# Fitting a nanobody to a mixed polar and hydrophobic site

A surface that places exposed hydrophobic side chains beside a carboxylate and free backbone groups poses a double problem: a binder must cover the greasy part while replacing the hydrogen bonds that the polar part made with water. The target here, a bacterial DUF739 domain-containing protein, offered such a surface. All structures and binding effects described below were predicted by a model, and none was measured.

Target sequence: MIDVAKLKGKIAEKGTSQVKLAKILNITPKTFYDKMKKGVFTNIEIEMLVKELDIKNPMEIFFAD

Starting nanobody: EVQLVESGGGVVQPGGSLRLSCAASGFTISDYLMYWYRQAAGIERELIAAIMILGLTVYVDSVKGRFTISRDNSENTMYLQMNSLRAEDTGLYYCARQRKGNTYITLDSSEMSWGQGTLVTVSS

Computed backbone of the complex, before any changes:
């Protein structure tokens, strides 16, 4: 399961936005927002988020039980 | 038929190294999220490492810096290089494939294909 609270924290920490991240993932901001609400991203989307947000410990955010 | 076969387990002393292999058949290993799990006696299987479709590797804190997950697509094989082994690393090591490729991550064991495991014993 994805820890959405920690993911939101990383977005704020990097000073970026869900709109900018949606562009990087090649999806609409609405789709990105819906994925955040549901806490679900695909494998490839997660890899892109880890890279863009420079997440050092992806396990704690994207592989949360 | 999907098959995963682990090998490379054995007995080593603390501080030693082992390389585990997970030979895959019936699918292309790079199309799937692949995992290493371990199970110590009396404990549930625990995720220790994953390699994602685009090659991102992730680790739990207890193995980070000591273990390296990798894959060789030409051999259709995933590896776990285990260095600086400790007694707490003793257990049965499994490789696993998430049932669907580029989809949501799941840690539900019923949604995975499992190998039979290879035993790693770290003792002096």
């Amino acid at each position: 399961m994805i820890d959405v609270a920690k993911l939101k924290g990383k977005i704020a920490e990097k000073g970026t936005s869900q709109v900018k991240l949606a562009k990087i993932l090649n999806i609409t901001p609405k789709t990105f927002y819906d994925k955040m609400k549901k806490g679900v991203f695909t494998n490839i989307e997660i890899e892109m988020l880890v890279k863009e947000l420079d997440i050092k410990n992806p396990m704690e955010i994207f592989f949360a039980d | 038929e999907v098959q995963l076969v682990e090998s490379g387990g054995g007995v080593v002393q603390p501080g030693g190294s082992l390389r585990l292999s997970c030979a895959a058949s019936g699918f292309t290993i790079s199309d799937y999220l692949m995992y290493w799990y371990r199970q110590a006696a009396g404990i549930e299987r625990e995720l220790i490492a994953a390699i994602m479709i685009l090659g991102l590797t992730v680790y739990v804190d207890s193995v980070k810096g000591r273990f390296t997950i990798s894959r060789d697509n030409s051999e259709n094989t995933m590896y776990l290089q285990m260095n600086s082994l400790r007694a707490e690393d003793t257990g049965l090591y499994y490789c696993a494939r998430q049932r669907k490729g580029n989809t949501y991550i799941t840690l539900d064991s019923s949604e995975m294909s499992w190998g039979q495991g290879t035993l790693v014993t770290v003792s002096s």

Numbering runs sequentially along each chain and follows no antibody scheme. Initially, the binder's CDR2 gathered around target E47, CDR3 ran along target V40 to I46, and several binder side chains met target F63. Each mutant was compared with the parent sequence, meaning the best design up to that point.

## 1. L54S+T103Y

Against the parent sequence, L54S+T103Y lost on predicted affinity. Binder L54 had rested against target I44 and E47; serine gave up that packing and added a hydrogen bond to E47. Binder Y103 kept its backbone pairing with target N43 but lost another hydrogen bond to it. Uncovering I44 may have been costly, although neighbouring contacts also shifted and neither mutation was tested alone.

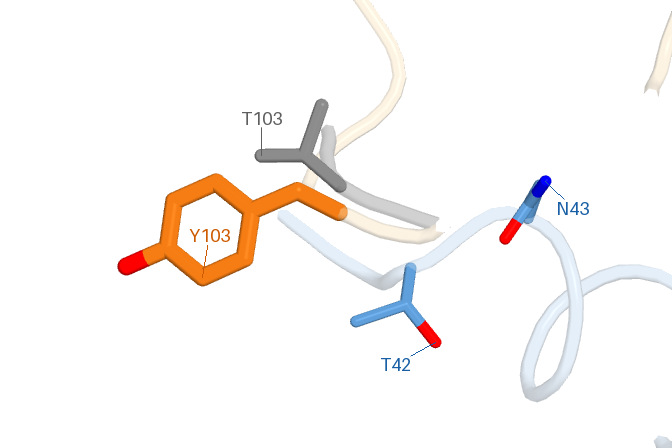
T103Y beside target T42 and N43, with the old side chain gray, the new one orange and target residues blue. Here and below, any dashes link polar atoms that lie close in one sampled model; a bond that most other predictions lack is treated as absent in the text.

## 2. Y104L

Predicted binding under Y104L was essentially preserved. Leucine leaned on target V40 as tyrosine had, suggesting that this contact did not require an aromatic ring. Binder Y35 lost touch with target F63 at no evident cost. The parent sequence was retained.

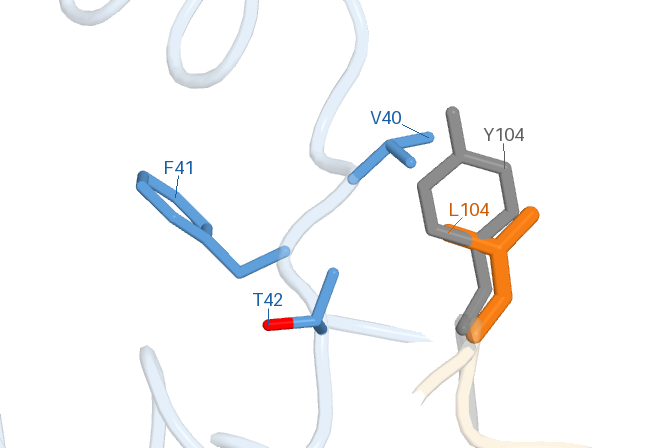
Y104L with target V40, F41 and T42.

## 3. N102Y+I105L

The N102Y+I105L mutant was modelled as a weaker binder than the parent sequence. Binder N102 had hydrogen-bonded to target T42 and the backbone of N43 and I44, whereas tyrosine only grazed T42 and N43. Binder L105 still covered target I46 and F63. Losing the small amide's network was the likelier cause, though some packing elsewhere also disappeared.

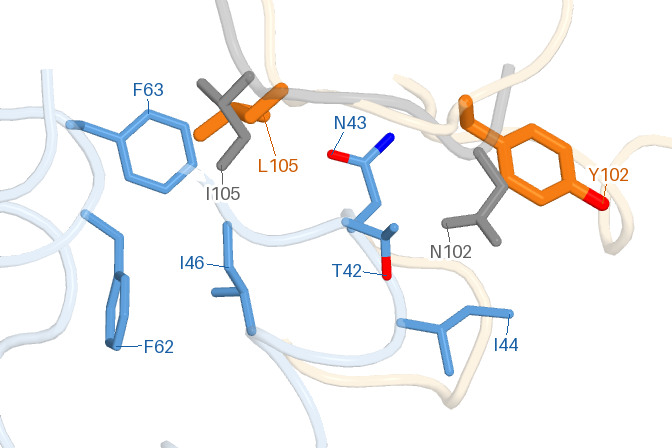
N102Y+I105L among target T42, N43, I44, I46, F62 and F63.

## 4. Y104R

Next to the parent sequence, Y104R was predicted to bind better. Arginine lay against target V40 just as tyrosine had, so the contacts did not explain the gain. Its methylene chain can cover a hydrophobic neighbour while the charged tip stays hydrated, which may have suited this spot. Y104R was carried forward.

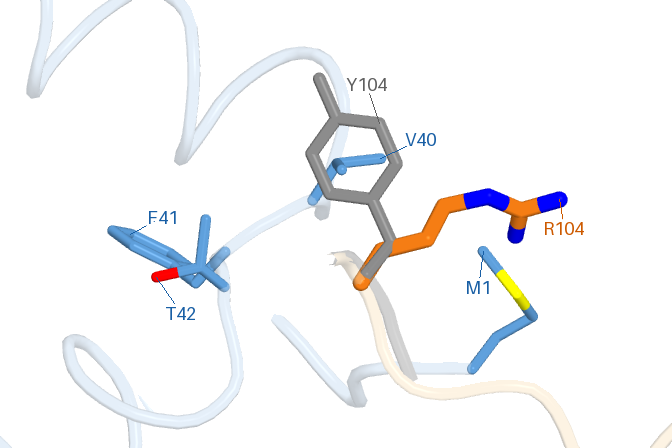
Y104R near target M1, V40, F41 and T42.

## 5. L33K+R104Y

L33K+R104Y was expected to make a far looser binder, and the model could not place it reliably on the target. Binder L33 had brushed target N43 and F63. R104Y merely undid the previous gain, so the size of the loss suggested an added penalty for bringing lysine's charge near the target's phenyl ring.

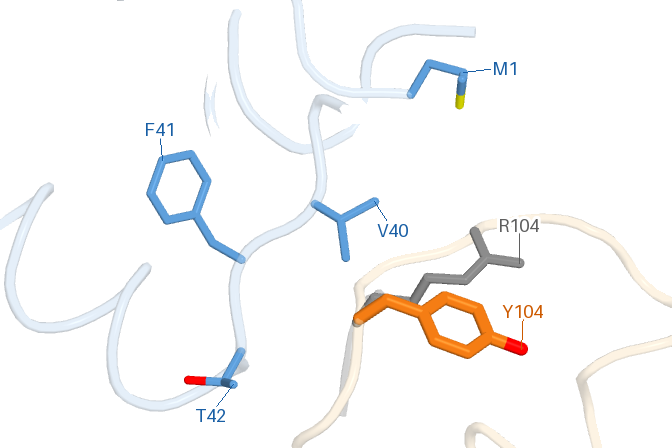
R104Y near target M1, V40, F41 and T42.

## 6. L56I+V58D

The prediction was that L56I+V58D greatly weakened binding, and no dependable complex emerged. Binder L56 had contacted target E47 and V50, while binder V58 had sat against target P58, M59 and F63. Burying aspartate in that hydrophobic patch would be expensive, but isoleucine's different branching could also have contributed.

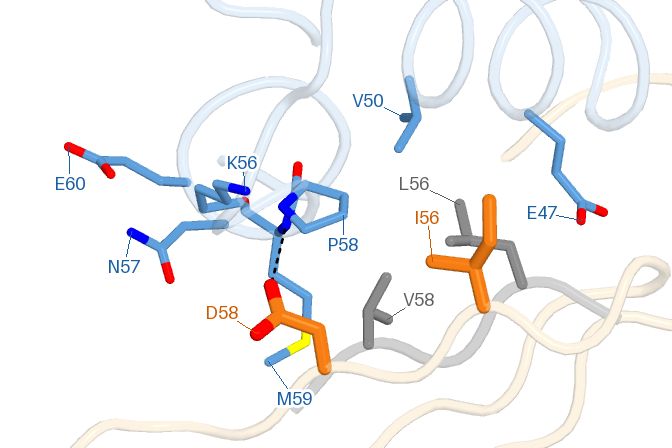
L56I+V58D with target E47, V50, P58, M59 and their neighbours.

## 7. I29L+T103S

Against the parent sequence, I29L+T103S roughly tied on computed affinity and was not kept. Binder position 29 made no lasting target contact with either side chain. Binder S103 retained the backbone pairing with target N43 and added a further backbone hydrogen bond to it. Threonine's methyl group therefore seemed dispensable.

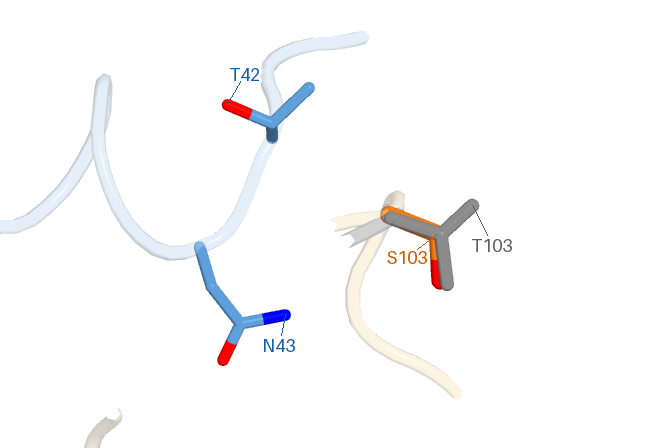
T103S beside target T42 and N43.

## 8. I53P

Modelled binding under I53P was impaired. In CDR2, isoleucine had packed against target N43 and I44 and hydrogen-bonded through its backbone to target E47. Proline kept only the N43 contact. It has no backbone NH to offer a carboxylate, which, together with the lost packing, probably explained the decline.

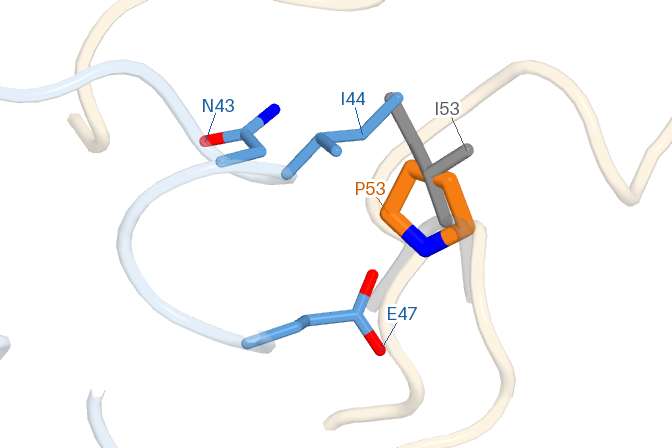
I53P with target N43, I44 and E47.

## 9. N102Q+I105M

The N102Q+I105M mutant was predicted to be a much weaker binder. Glutamine kept the amide but lost the hydrogen bonds of binder N102, scarcely reaching target T42. Methionine held target I46 and F63 and added F62, while binder A50 and M52 slipped off F63. One extra methylene may have misplaced the amide, although methionine could also have disturbed the fit.

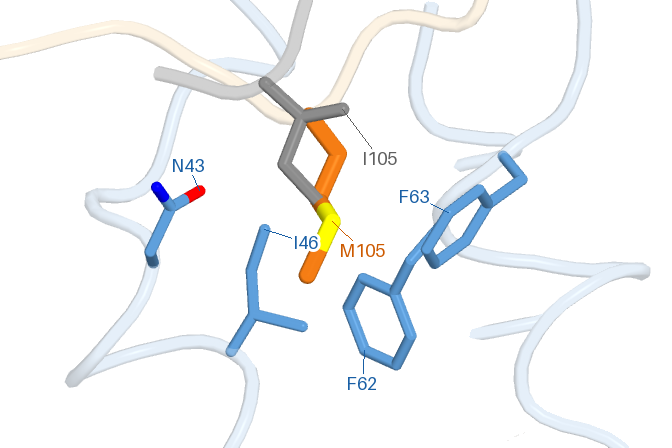
I105M among target N43, I46, F62 and F63.

## 10. R104K

Next to the parent sequence, R104K bound about equally well in the model. Lysine preserved the contact with target V40. A long, positively charged side chain thus appeared sufficient, with no special need for a guanidinium group. Arginine stayed in the parent sequence.

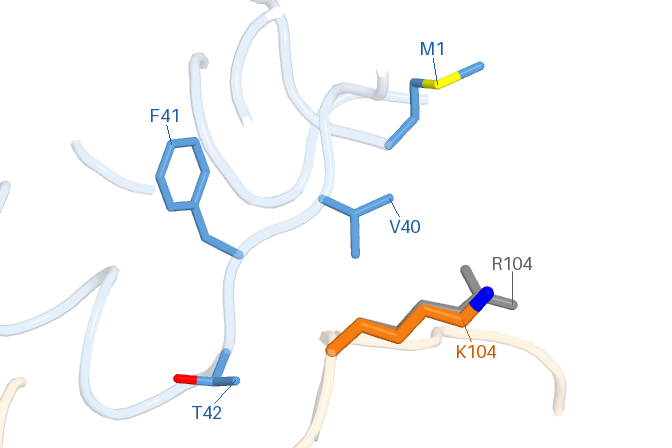
R104K near target M1, V40, F41 and T42.

## 11. Y35V+G55R

Y35V+G55R was expected to give a looser binder. Valine lost the light touch of binder Y35 on target F63, while R55 kept glycine's backbone hydrogen bond to target E47. Elsewhere, binder A50 left F63 and binder N102 lost its bond to the target N43 backbone. Either the smaller CDR1 residue or the loss of glycine's flexibility could have shifted the interface.

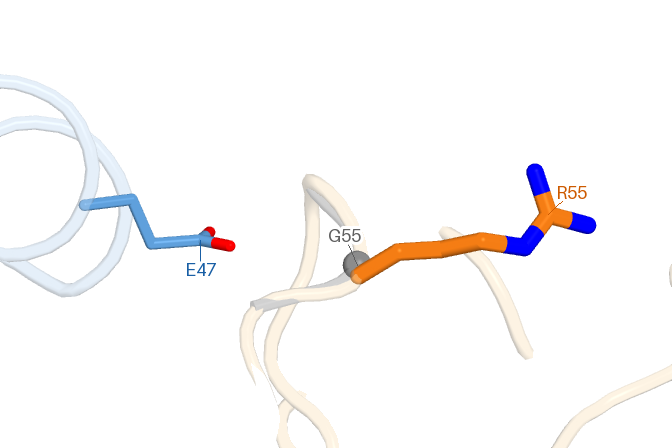
G55R beside target E47.

## 12. G55E+L56F

The model indicated that G55E+L56F sharply weakened binding, leaving no trustworthy bound structure. Both binder positions had offered backbone hydrogen bonds to target E47, and L56 had also packed against it and target V50. Repulsion between carboxylates and crowding by the phenyl ring were both plausible causes.

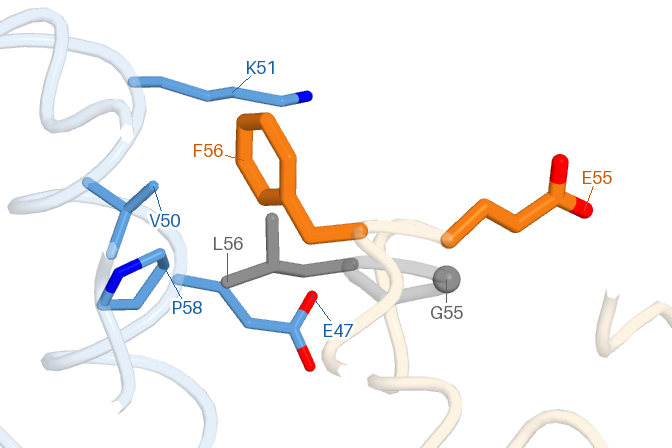
G55E+L56F with target E47, V50, K51 and P58.

## 13. N102S+I105F

Against the parent sequence, N102S+I105F lost heavily on predicted affinity. Serine made none of asparagine's hydrogen bonds, and phenylalanine retained target F63 but left I46. Even the backbone pairing of binder T103 with target N43 disappeared. A shorter polar residue and a bulkier hydrophobic one may together have unseated CDR3.

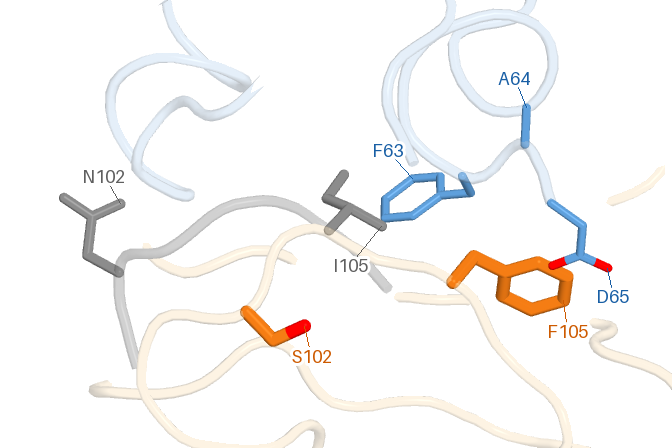
N102S+I105F with target F63, A64 and D65, the old binder superimposed on the new pose.

## 14. R99N+I105P

Computed binding under R99N+I105P was improved. Binder position 99 had no persistent target contact before or after. Proline maintained isoleucine's packing against target I46 and F63, and binder L33 settled onto F63. Proline may have stiffened CDR3 in a useful shape, but an indirect effect of R99N could not be excluded. Both mutations entered the parent sequence.

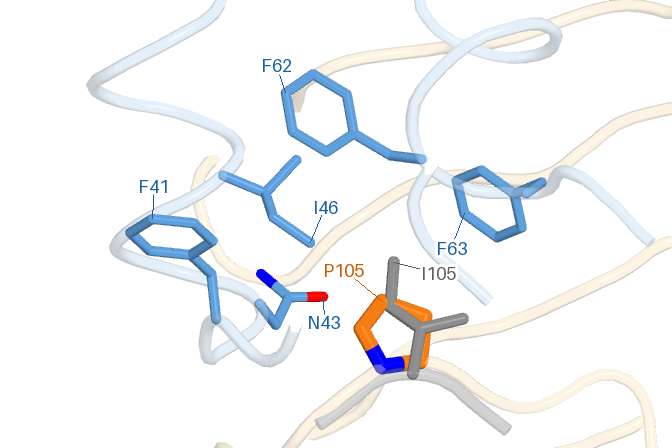
I105P among target F41, N43, I46, F62 and F63.

## 15. Y59W+L107Y

The Y59W+L107Y mutant was modelled as a far weaker binder. Binder position 59 only skimmed target M59 with either ring. Binder L107 had lightly touched target F63 and D65, and tyrosine packed more fully against F63. These contacts did not account for the large loss.

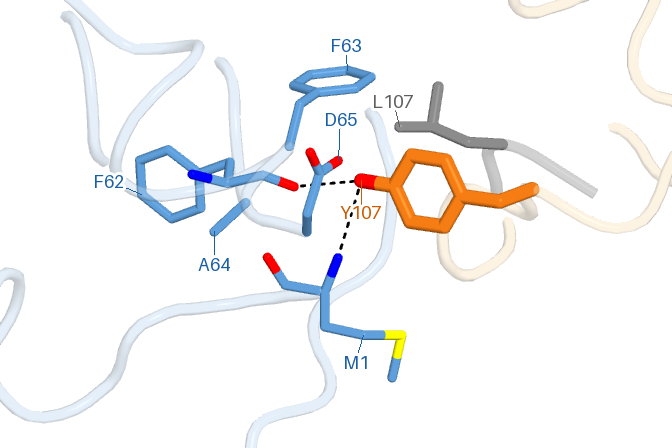
L107Y with target M1, F62, F63, A64 and D65.

## 16. M52Q+T103R

Next to the parent sequence, M52Q+T103R was predicted to bind much worse, and its placement was uncertain. Binder M52 had spanned target N43, I46, E47 and F63, while binder T103 had paired with the N43 backbone. Glutamine resembles methionine in length, but its amide may have been costly to bury here. Arginine's share remained unresolved.

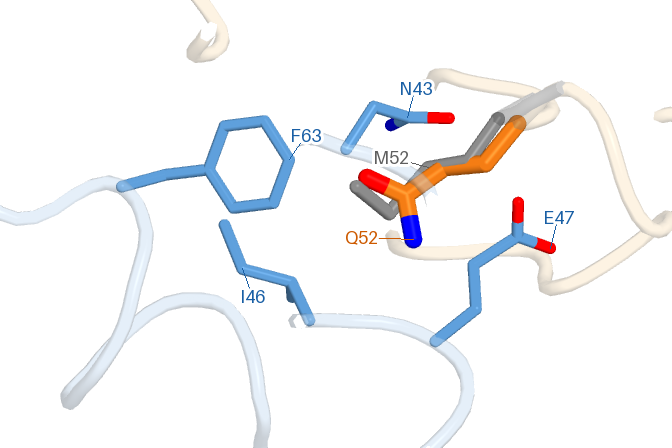
M52Q among target N43, I46, E47 and F63.

## 17. M52S+R104V

M52S+R104V was expected to loosen binding greatly, and no convincing complex formed in the model. Serine was probably too short and polar to replace methionine between target I46 and F63. Valine also removed the long cationic side chain beside target V40, so both mutations could have mattered.

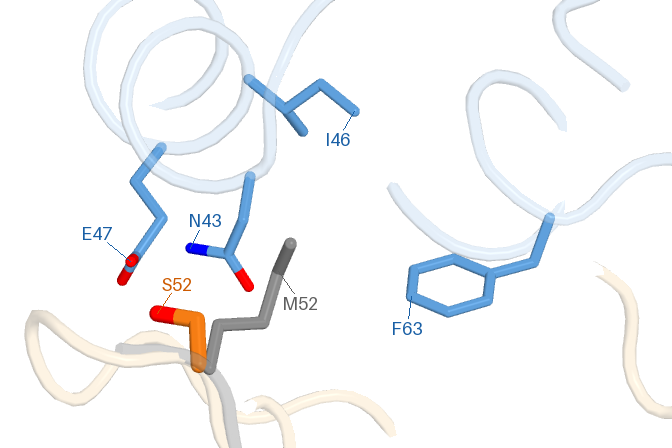
M52S with target N43, I46, E47 and F63, the mutant superimposed on the earlier design's pose.

## 18. L56N+L107R

The prediction was that L56N+L107R weakened binding severely. Binder N56 kept its contacts with target E47 but lost leucine's packing against target V50 and P58. Binder R107 gained a salt bridge with target D65 and a hydrogen bond to the F63 backbone. The new polar contacts, even with added packing elsewhere, apparently failed to compensate for replacing the leucines.

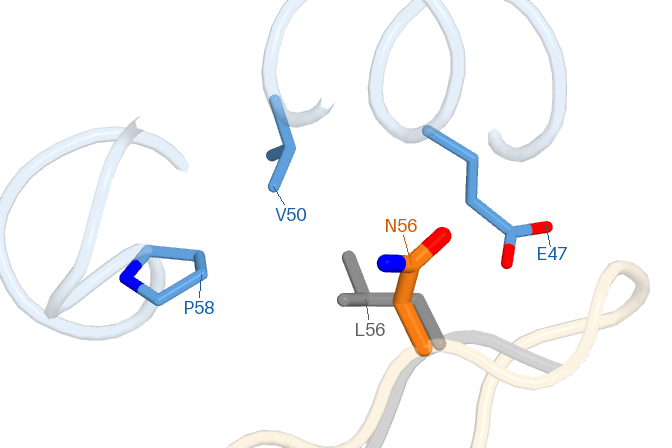
L56N beside target E47, V50 and P58.

## 19. T103V+S109E

Against the parent sequence, T103V+S109E won on predicted affinity, and both mutations were kept. Valine preserved the backbone pairing with target N43, while binder position 109 remained without a stable target contact. The contacts left the gain unexplained; valine's preference for an extended backbone or glutamate's charge might have helped.

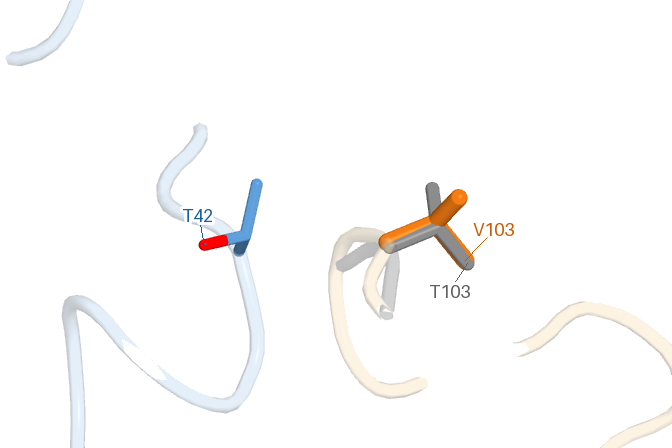
T103V beside target T42.

## The resulting design and its lessons

The best design overall carried R99N+T103V+Y104R+I105P+S109E, all in CDR3. It was predicted to bind far better than the starting nanobody, with a confidently modelled interface.

Final sequence: EVQLVESGGGVVQPGGSLRLSCAASGFTISDYLMYWYRQAAGIERELIAAIMILGLTVYVDSVKGRFTISRDNSENTMYLQMNSLRAEDTGLYYCARQNKGNVRPTLDESEMSWGQGTLVTVSS

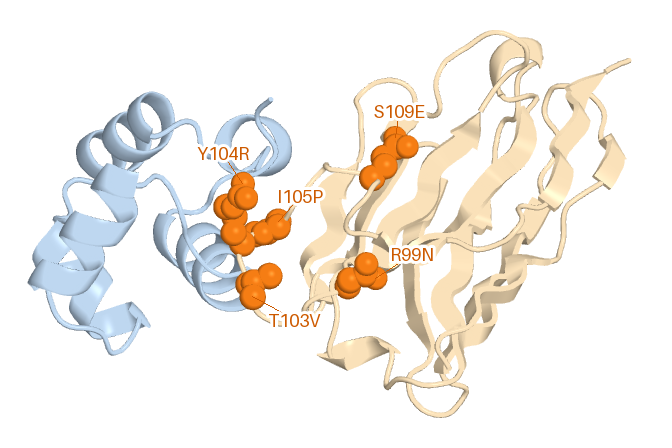
The whole final complex, with the target pale blue, the binder pale orange and side chains that differ from the start as orange spheres.

In CDR2, the predictions favored a backbone at binder positions 53 to 56 that could hydrogen-bond to target E47. Hydrophobic side chains surrounded it: binder M52 reached target I46 and F63, binder I53 and L54 covered target I44, and binder L56 and V58 covered target V50, P58 and M59.

In CDR3, they favored asparagine at 102 for its hydrogen bonds to target T42 through I44, a small residue such as valine at 103 pairing with the target N43 backbone, and arginine or lysine at 104 over target V40. Proline at 105 and leucine at 107 completed the packing around target F63. V103 and P105 arrived with E109 and N99, respectively, so their individual contributions remained unknown.

The predictions disfavored proline at binder position 53. On the less direct evidence of paired mutations, they also argued against replacing binder N102 or G55, and against polar or charged side chains at binder positions 33, 52, 54, 56 and 58.